# Substitutions in a minibinder against a Clavibacter ArsR family regulator

The target was an ArsR family transcriptional regulator from Clavibacter.

Target sequence: MPKRVDPPLPTEVGISVDALGSRVRVGLIRHLLSHGPKTRPELAREMELSSSMVAKNLDMLEELGVVTLDPPRSEPDRKPRRYVVQRKRVDGMLKALSMALTGAL

Starting minibinder: SPGGFETAAEARAWVESLPPDLRRKLRRLVLRLSPEGREFVREAIREQRREGELSAEQASAQLDAVDRLDAAQ

This is the structural model for those sequences.
């Protein structure tokens, strides 16, 4: 018998809304899901966004755990660092939002 | 796969069980989704249906909820 997951707390819904509340952040997530890991300069060029806008929104997504760097920041800077979407985190965010939307509206 | 609520009725019952202050906060929070965020959620619901994680009825109920959010804007 599959276990039911507890309903999302308002805090987790808030985190999910923070990630998906911006056209730029949604666009970054979509681009990375469709095209794989990318550097900041690649994202700025490919999405026609300023470097500062990309940096700001990737920092937000990284803080929320939606994206990570490969190689990690803890490793020596021998290669360009690429942002990688954390699919399990994205899936969890989407489930929390779907439940909250269904229940609240 | 791990789930949340099994039905729209269960999700609605959960929200109705919240204290009024938290219920209002939850409704205010979901209104902060961007239009692009709402579309991203729709795509995820459709994918979950294609993968068998949601029935057609479950997916339809969730898509209807997103549509109600659009109407509230």
């Amino acid at each position: 018998m599959p276990k039911r997951v507890d309903p999302p707390l308002p805090t987790e819904v808030g985190i999910s809304v923070d990630a998906l509340g911006s056209r730029v952040r949604v666009g970054l997530i979509r681009h990375l899901l469709s095209h794989g890991p990318k550097t900041r300069p690649e994202l700025a060029r490919e999405m026609e966004l300023s470097s500062s806008m990309v940096a700001k929104n990737l920092d937000m997504l990284e803080e929320l755990g939606v994206v990570t760097l490969d190689p990690p920041r803890s490793e020596p800077d021998r290669k360009p660092r690429r942002y990688v979407v954390q699919r399990k985190r994205v899936d969890g965010m989407l489930k929390a939002l779907s439940m909250a939307l269904t229940g609240a509206l | 796969s791990p789930g949340g609520f099994e039905t729209a009725a269960e999700a609605r019952a959960w929200v109705e069980s919240l204290p009024p202050d938290l219920r209002r906060k939850l409704r205010r929070l979901v209104l902060r989704l961007s239009p692009e965020g709402r579309e991203f959620v729709r795509e995820a619901i459709r994918e979950q249906r294609r993968e068998g994680e949601l029935s057609a009825e479950q997916a339809s109920a969730q898509l209807d909820a997103v549509d109600r959010l659009d109407a509230a804007q």

All structures and binding outcomes were predicted by computation, and none was measured experimentally.

## The binder's terminal helices

The first trial introduced A8Q into helix 1, where the alanine only grazed target T102. The substitution had no appreciable predicted effect on binding, and the starting design remained the baseline. Q8 found no steady partner, suggesting that this position contributed little to the interface.

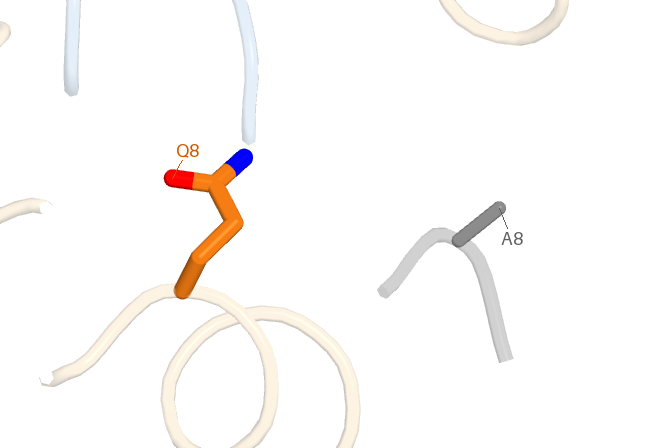
The A8Q site, with the old side chain in gray and the new one in orange; target residues, blue in other close-ups, were too distant to be drawn. Here and below, any dashes link polar atoms that lie close in one sampled model; the discussion ignores those that don't recur across predictions.

L69I altered a helix 4 leucine that lay against target L101 and L105. Its influence on modelled binding was neutral, and it was not retained. Isoleucine reached the same leucines, so this nonpolar patch apparently accepted either branching pattern.

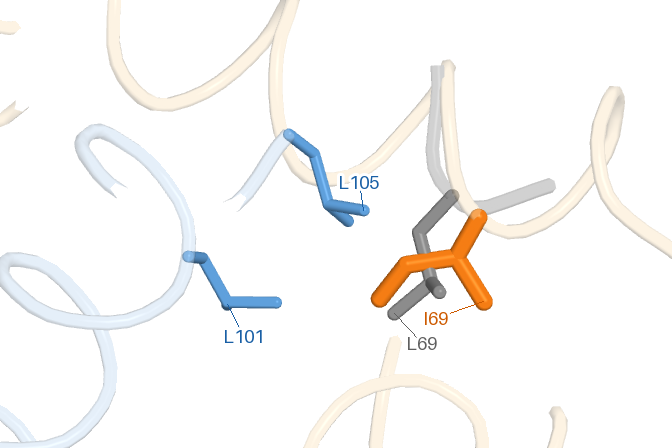
L69I with target L101 and L105.

## Helices 2 and 3

E36D shortened a helix 3 glutamate that rested on target R23 and V26. The complex was predicted to form more readily, and the variant became the baseline. D36 only brushed target V26, binder V30 gained contact with target L105, and binder S34 lost its backbone-to-backbone hydrogen bond with target L20. Some other packing also disappeared, so the contacts offered no clear explanation for the gain.

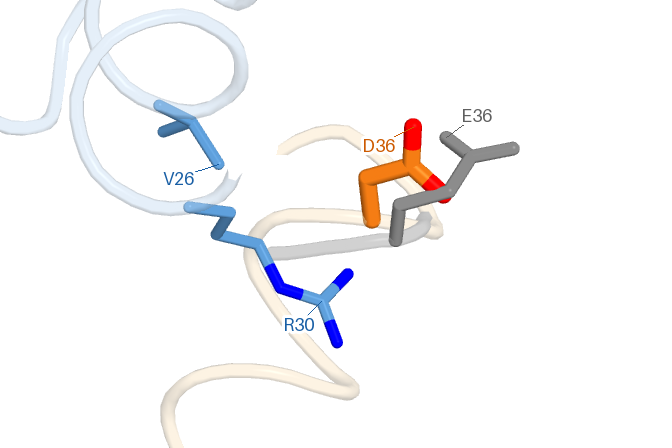
E36D with target V26 and R30.

K25H replaced a helix 2 lysine that had no consistent target contact. Predicted affinity was reduced, and lysine was kept. H25 made marginal contact with target V17, and packing increased elsewhere, which left the decline unexplained.

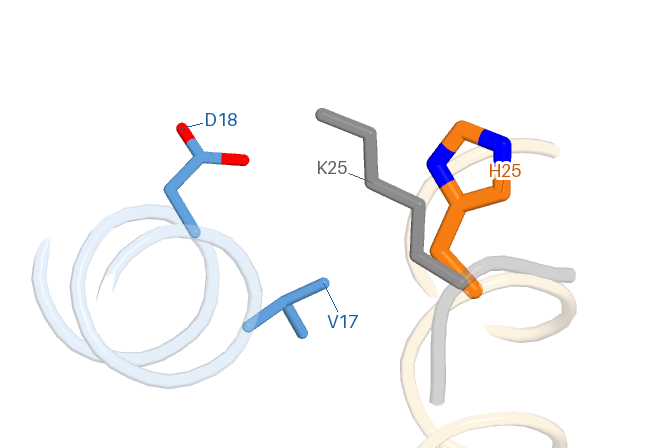
K25H with target V17 and D18.

F40Y added a hydroxyl to a helix 3 phenylalanine surrounded by target L20, V26, I29, R30, V90 and L94. It appeared strongly detrimental to predicted binding and was discarded. The variant could not be placed reliably on the target, perhaps because this largely nonpolar pocket offered the hydroxyl neither room nor a hydrogen-bonding partner.

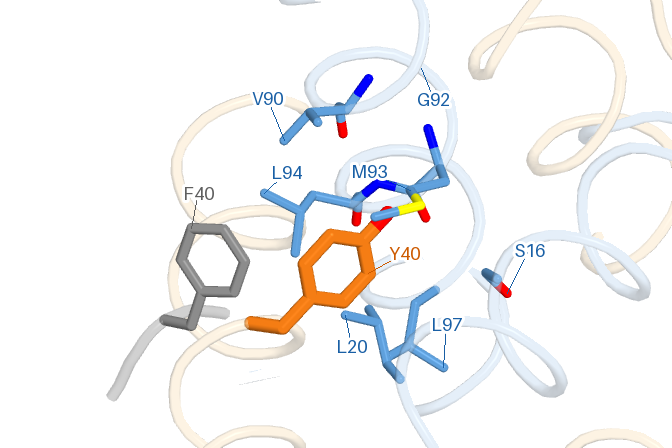
F40Y overlaid on the baseline pose, with nearby target residues including L20, V90, L94 and L97.

F40W put a larger ring system into the same pocket. The computed effect was highly unfavorable, and the baseline stood. Again no dependable binding arrangement emerged, consistent with a pocket that had little space beyond that filled by phenylalanine.

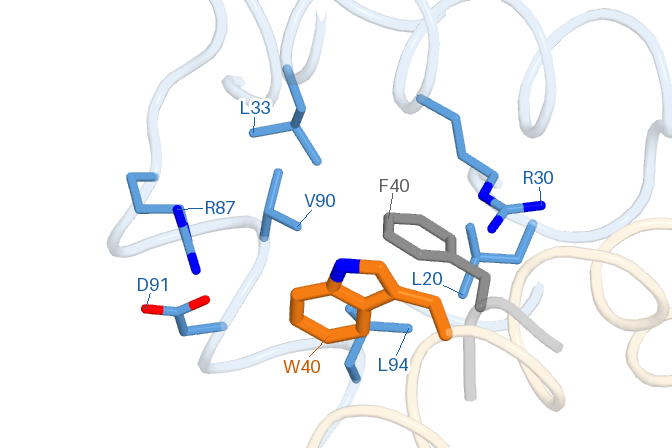
F40W overlaid on the baseline pose, with target residues including L20, R30, L33, V90 and L94.

F40I/Q48L combined an aliphatic residue in that pocket with replacement of a helix 3 glutamine that lacked a steady partner. The pair strongly disfavored modelled binding and was rejected. I40 still touched target I29, R30 and L94 but no longer L20, V26 or V90, while L48 met target K95. Incomplete filling of the pocket would agree with a need for phenylalanine's particular shape, although the two substitutions were not separated.

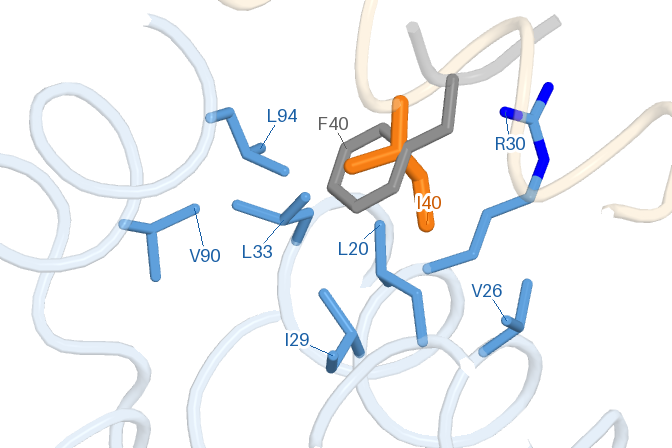
F40I with target L20, V26, I29, R30, L33, V90 and L94.

G37L added a side chain where a helix 3 glycine lightly touched target V26. The complex was expected to form far less readily, so glycine stayed. L37 lay against target V26, but the binder shifted, separating its F40 from target L20 and breaking the hydrogen bond from its R27 to the backbone of target A104. Glycine probably allowed a close approach that leucine obstructed.

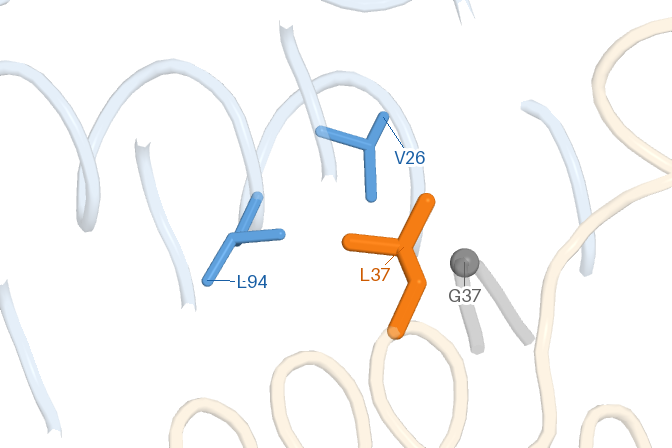
G37L with target V26 and L94.

## Contacts beyond the phenylalanine pocket

A11S modified a helix 1 alanine that sat against target T102. Predicted affinity was essentially unchanged, as was the baseline. S11 touched target M99 as well as T102, and binder D36 formed a salt bridge with target R23. A small polar residue thus seemed acceptable, although the added contacts brought no evident advantage.

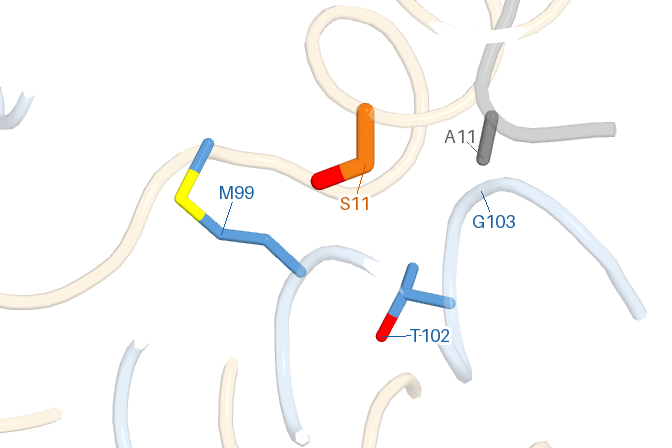
A11S with target M99, T102 and G103.

S34N changed a serine in the loop between helices 2 and 3, which had no persistent target contact in the baseline. It appeared severely detrimental to computed binding and was dropped. No reliable complex was obtained. The serine's contacts did not explain this, though the turn may have needed a small residue to hold its shape.

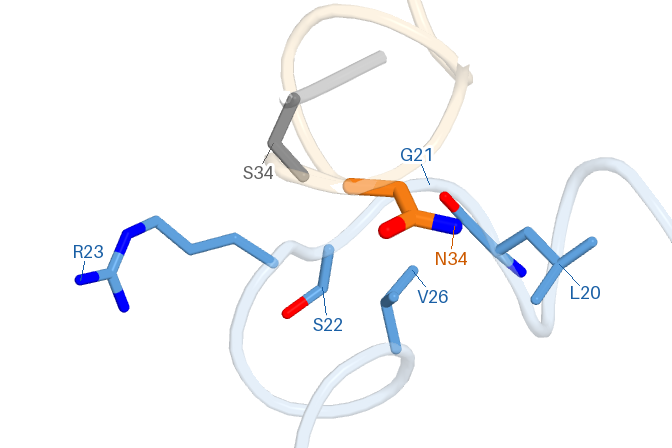
S34N overlaid on the baseline pose, with target L20, G21, S22, R23 and V26.

Q62D replaced a helix 4 glutamine that both lay against target S98 and hydrogen-bonded to it. The prediction was very unfavorable, and glutamine was retained. The variant's placement on the target was uncertain. Aspartate is shorter and charged, and its side chain cannot ordinarily donate a hydrogen bond, so it may have been unable to reproduce the interaction.

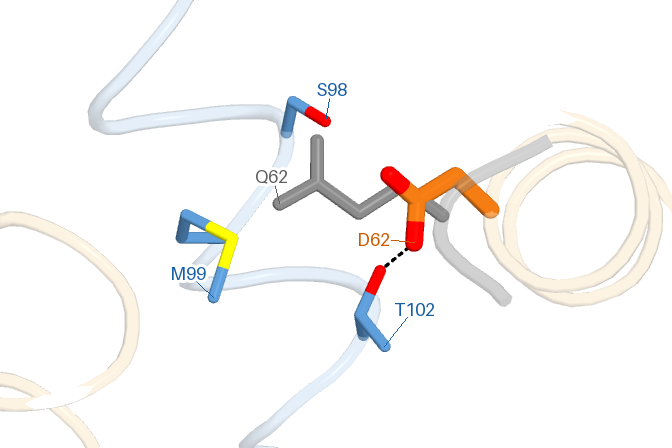
Q62D with target S98, M99 and T102.

W14F/D36E reduced a helix 1 tryptophan that contacted target P7, P8 and A100, and restored glutamate where aspartate grazed target V26. Together they greatly disfavored predicted binding and were not adopted. F14 only skimmed target L9, E36 regained target R23 and V26, and binder Q62 lost its packing against target S98. This trial alone could not assign the loss to either substitution.

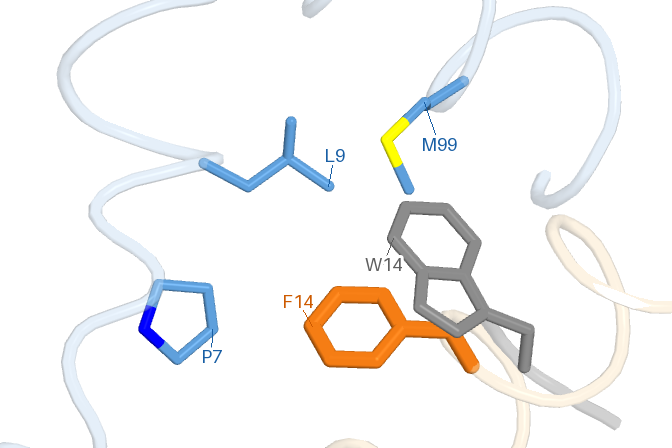
W14F in the W14F/D36E variant, with target P7, L9 and M99.

E43R reversed the charge of a helix 3 glutamate that formed a salt bridge with target R30. The complex was predicted to form much less readily, and the baseline was kept. No trustworthy bound structure resulted, most likely because an attractive ion pair had given way to neighboring positive charges.

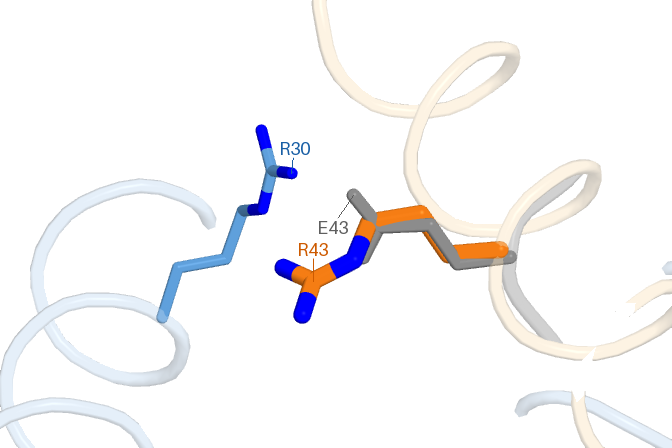
E43R overlaid on the baseline pose, with target R30.

## Helix 1 and the ends of the target chain

R12D replaced an arginine that leaned on target G103. Computed affinity was sharply reduced, and the substitution was set aside. D12 made no lasting contact, and binder A11 and V15 lost their packing against target T102 and G103, respectively. A short acidic side chain may have been poorly suited to the C-terminal end of the target's helix, where backbone carbonyls present partial negative charge.

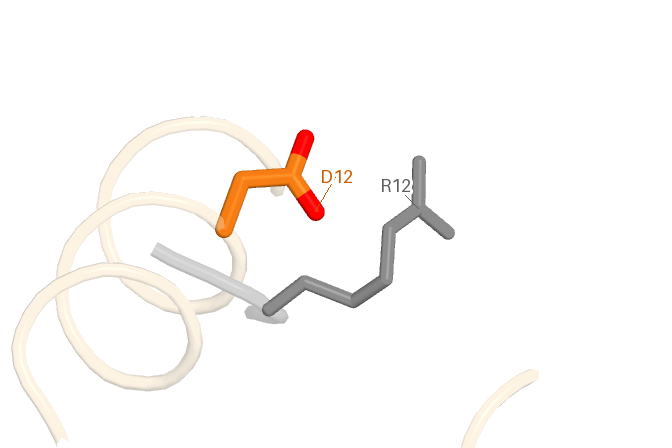
The R12D site, with no target residue near enough to be drawn.

R12H/I45K changed the same arginine together with a helix 3 isoleucine that scarcely reached target S98. The combination appeared highly detrimental to modelled binding and was not carried forward. Its binding mode was unresolved. Histidine, like aspartate, lacks arginine's reach and dependable positive charge, but the new lysine could equally have been responsible.

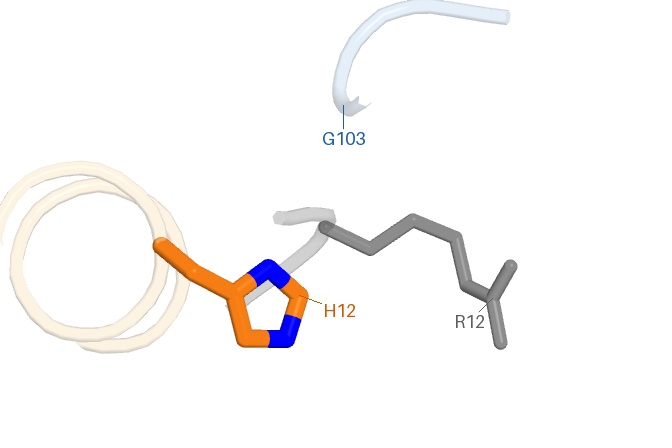
R12H overlaid on the baseline pose, with target G103.

W14F was then made alone, replacing the tryptophan that touched target P7, P8 and A100 while leaving binder D36 in place. Its predicted effect was favorable, and W14F/E36D became the baseline. F14 contacted target P2 and M99, while binder L26 gained target L9 and P10, suggesting that the smaller ring let the target's N-terminal segment settle against helix 2. Because the earlier W14F/D36E variant differed only at position 36, its large loss pointed to glutamate there, at least alongside F14.

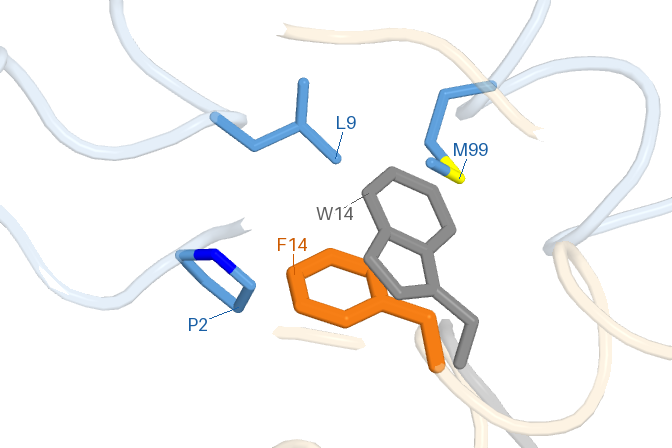
W14F with target P2, L9 and M99.

## Along the target's C-terminal helix

A44G/Q48W altered successive turns of helix 3, where the alanine rested on target L94 and the glutamine just reached it. The pair favored predicted binding and was added to the baseline. G44 retained only slight contact with target L94, whereas W48 covered target L94 and K95 and hydrogen-bonded to target D91. An indole plausibly suited this site by offering a broad nonpolar face together with a hydrogen-bond donor. Glycine may have made room for it, but neither substitution was tested alone.

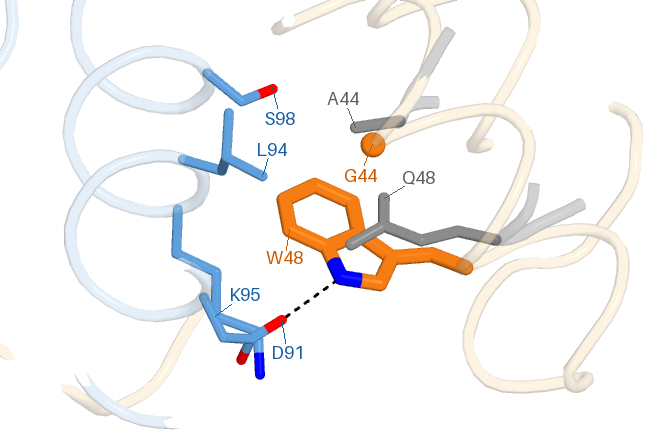
A44G/Q48W with target D91, L94, K95 and S98.

V30G removed a helix 2 side chain that lay against target A100 and L105. The modelled complex formed far less readily, and valine was kept. G30 made only glancing contact with target L101, the binder moved, and the contacts of its F5 and F14 rearranged. Lost nonpolar packing, perhaps with a less stable helix, was the likely cause.

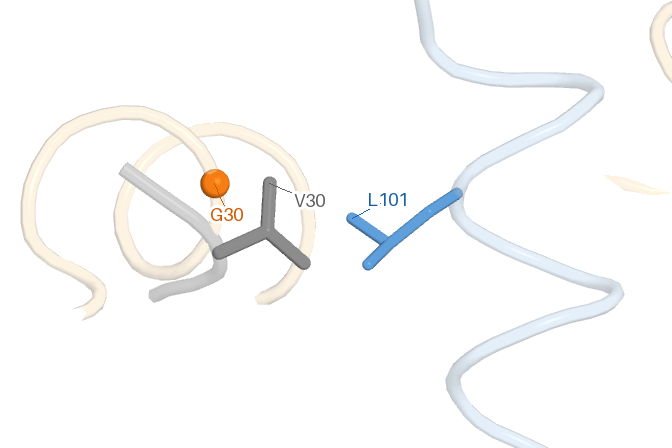
V30G with target L101.

A11F/V30S enlarged the alanine beside target T102 and put serine in place of the same valine. Expected affinity was greatly reduced, leaving the baseline as it was. The variant had no well-defined position on the target. Serine, like glycine, would lack valine's nonpolar bulk, but crowding by F11 could also have contributed.

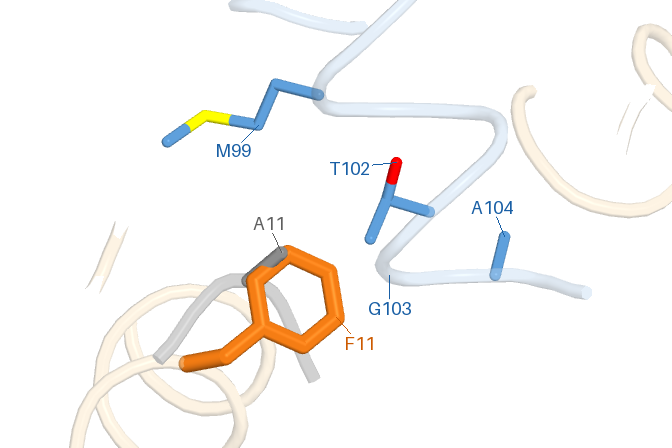
A11F overlaid on the baseline pose, with target M99, T102, G103 and A104.

## The interface as a whole

The best design carried W14F/E36D/A44G/Q48W and was predicted to bind far better than the starting minibinder.

Final sequence: SPGGFETAAEARAFVESLPPDLRRKLRRLVLRLSPDGREFVREGIREWRREGELSAEQASAQLDAVDRLDAAQ

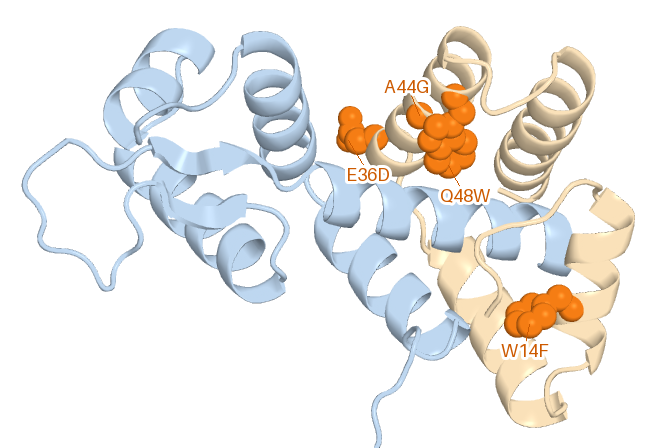
The final complex, with the target in pale blue, the binder in pale orange and the side chains that differed from the start as orange spheres.

The predictions favored a closely fitted nonpolar interface. Binder F40 filled the pocket formed by target L20, V26, I29, R30, L33, V90 and L94. Position 30 was best served by valine against target A100 and L105, while position 69 accepted leucine or isoleucine against target L101 and L105. Phenylalanine at position 14, which finally lay on target L9 and M99, was preferred to tryptophan in the presence of binder D36. The binder pair G44 and W48 was favored beside target D91, L94 and K95.

Among the binder's polar positions, the predictions favored an acid at 43 opposite target R30, glutamine at 62 beside target S98, and arginine at 12 near target G103. They also preferred the shorter acid at 36, which formed a salt bridge with target R23 in the final complex. They argued against enlarging binder F40, adding bulk at S34 or G37, stripping the side chain from V30, placing aspartate at 62, or reversing the charge at 12 or 43.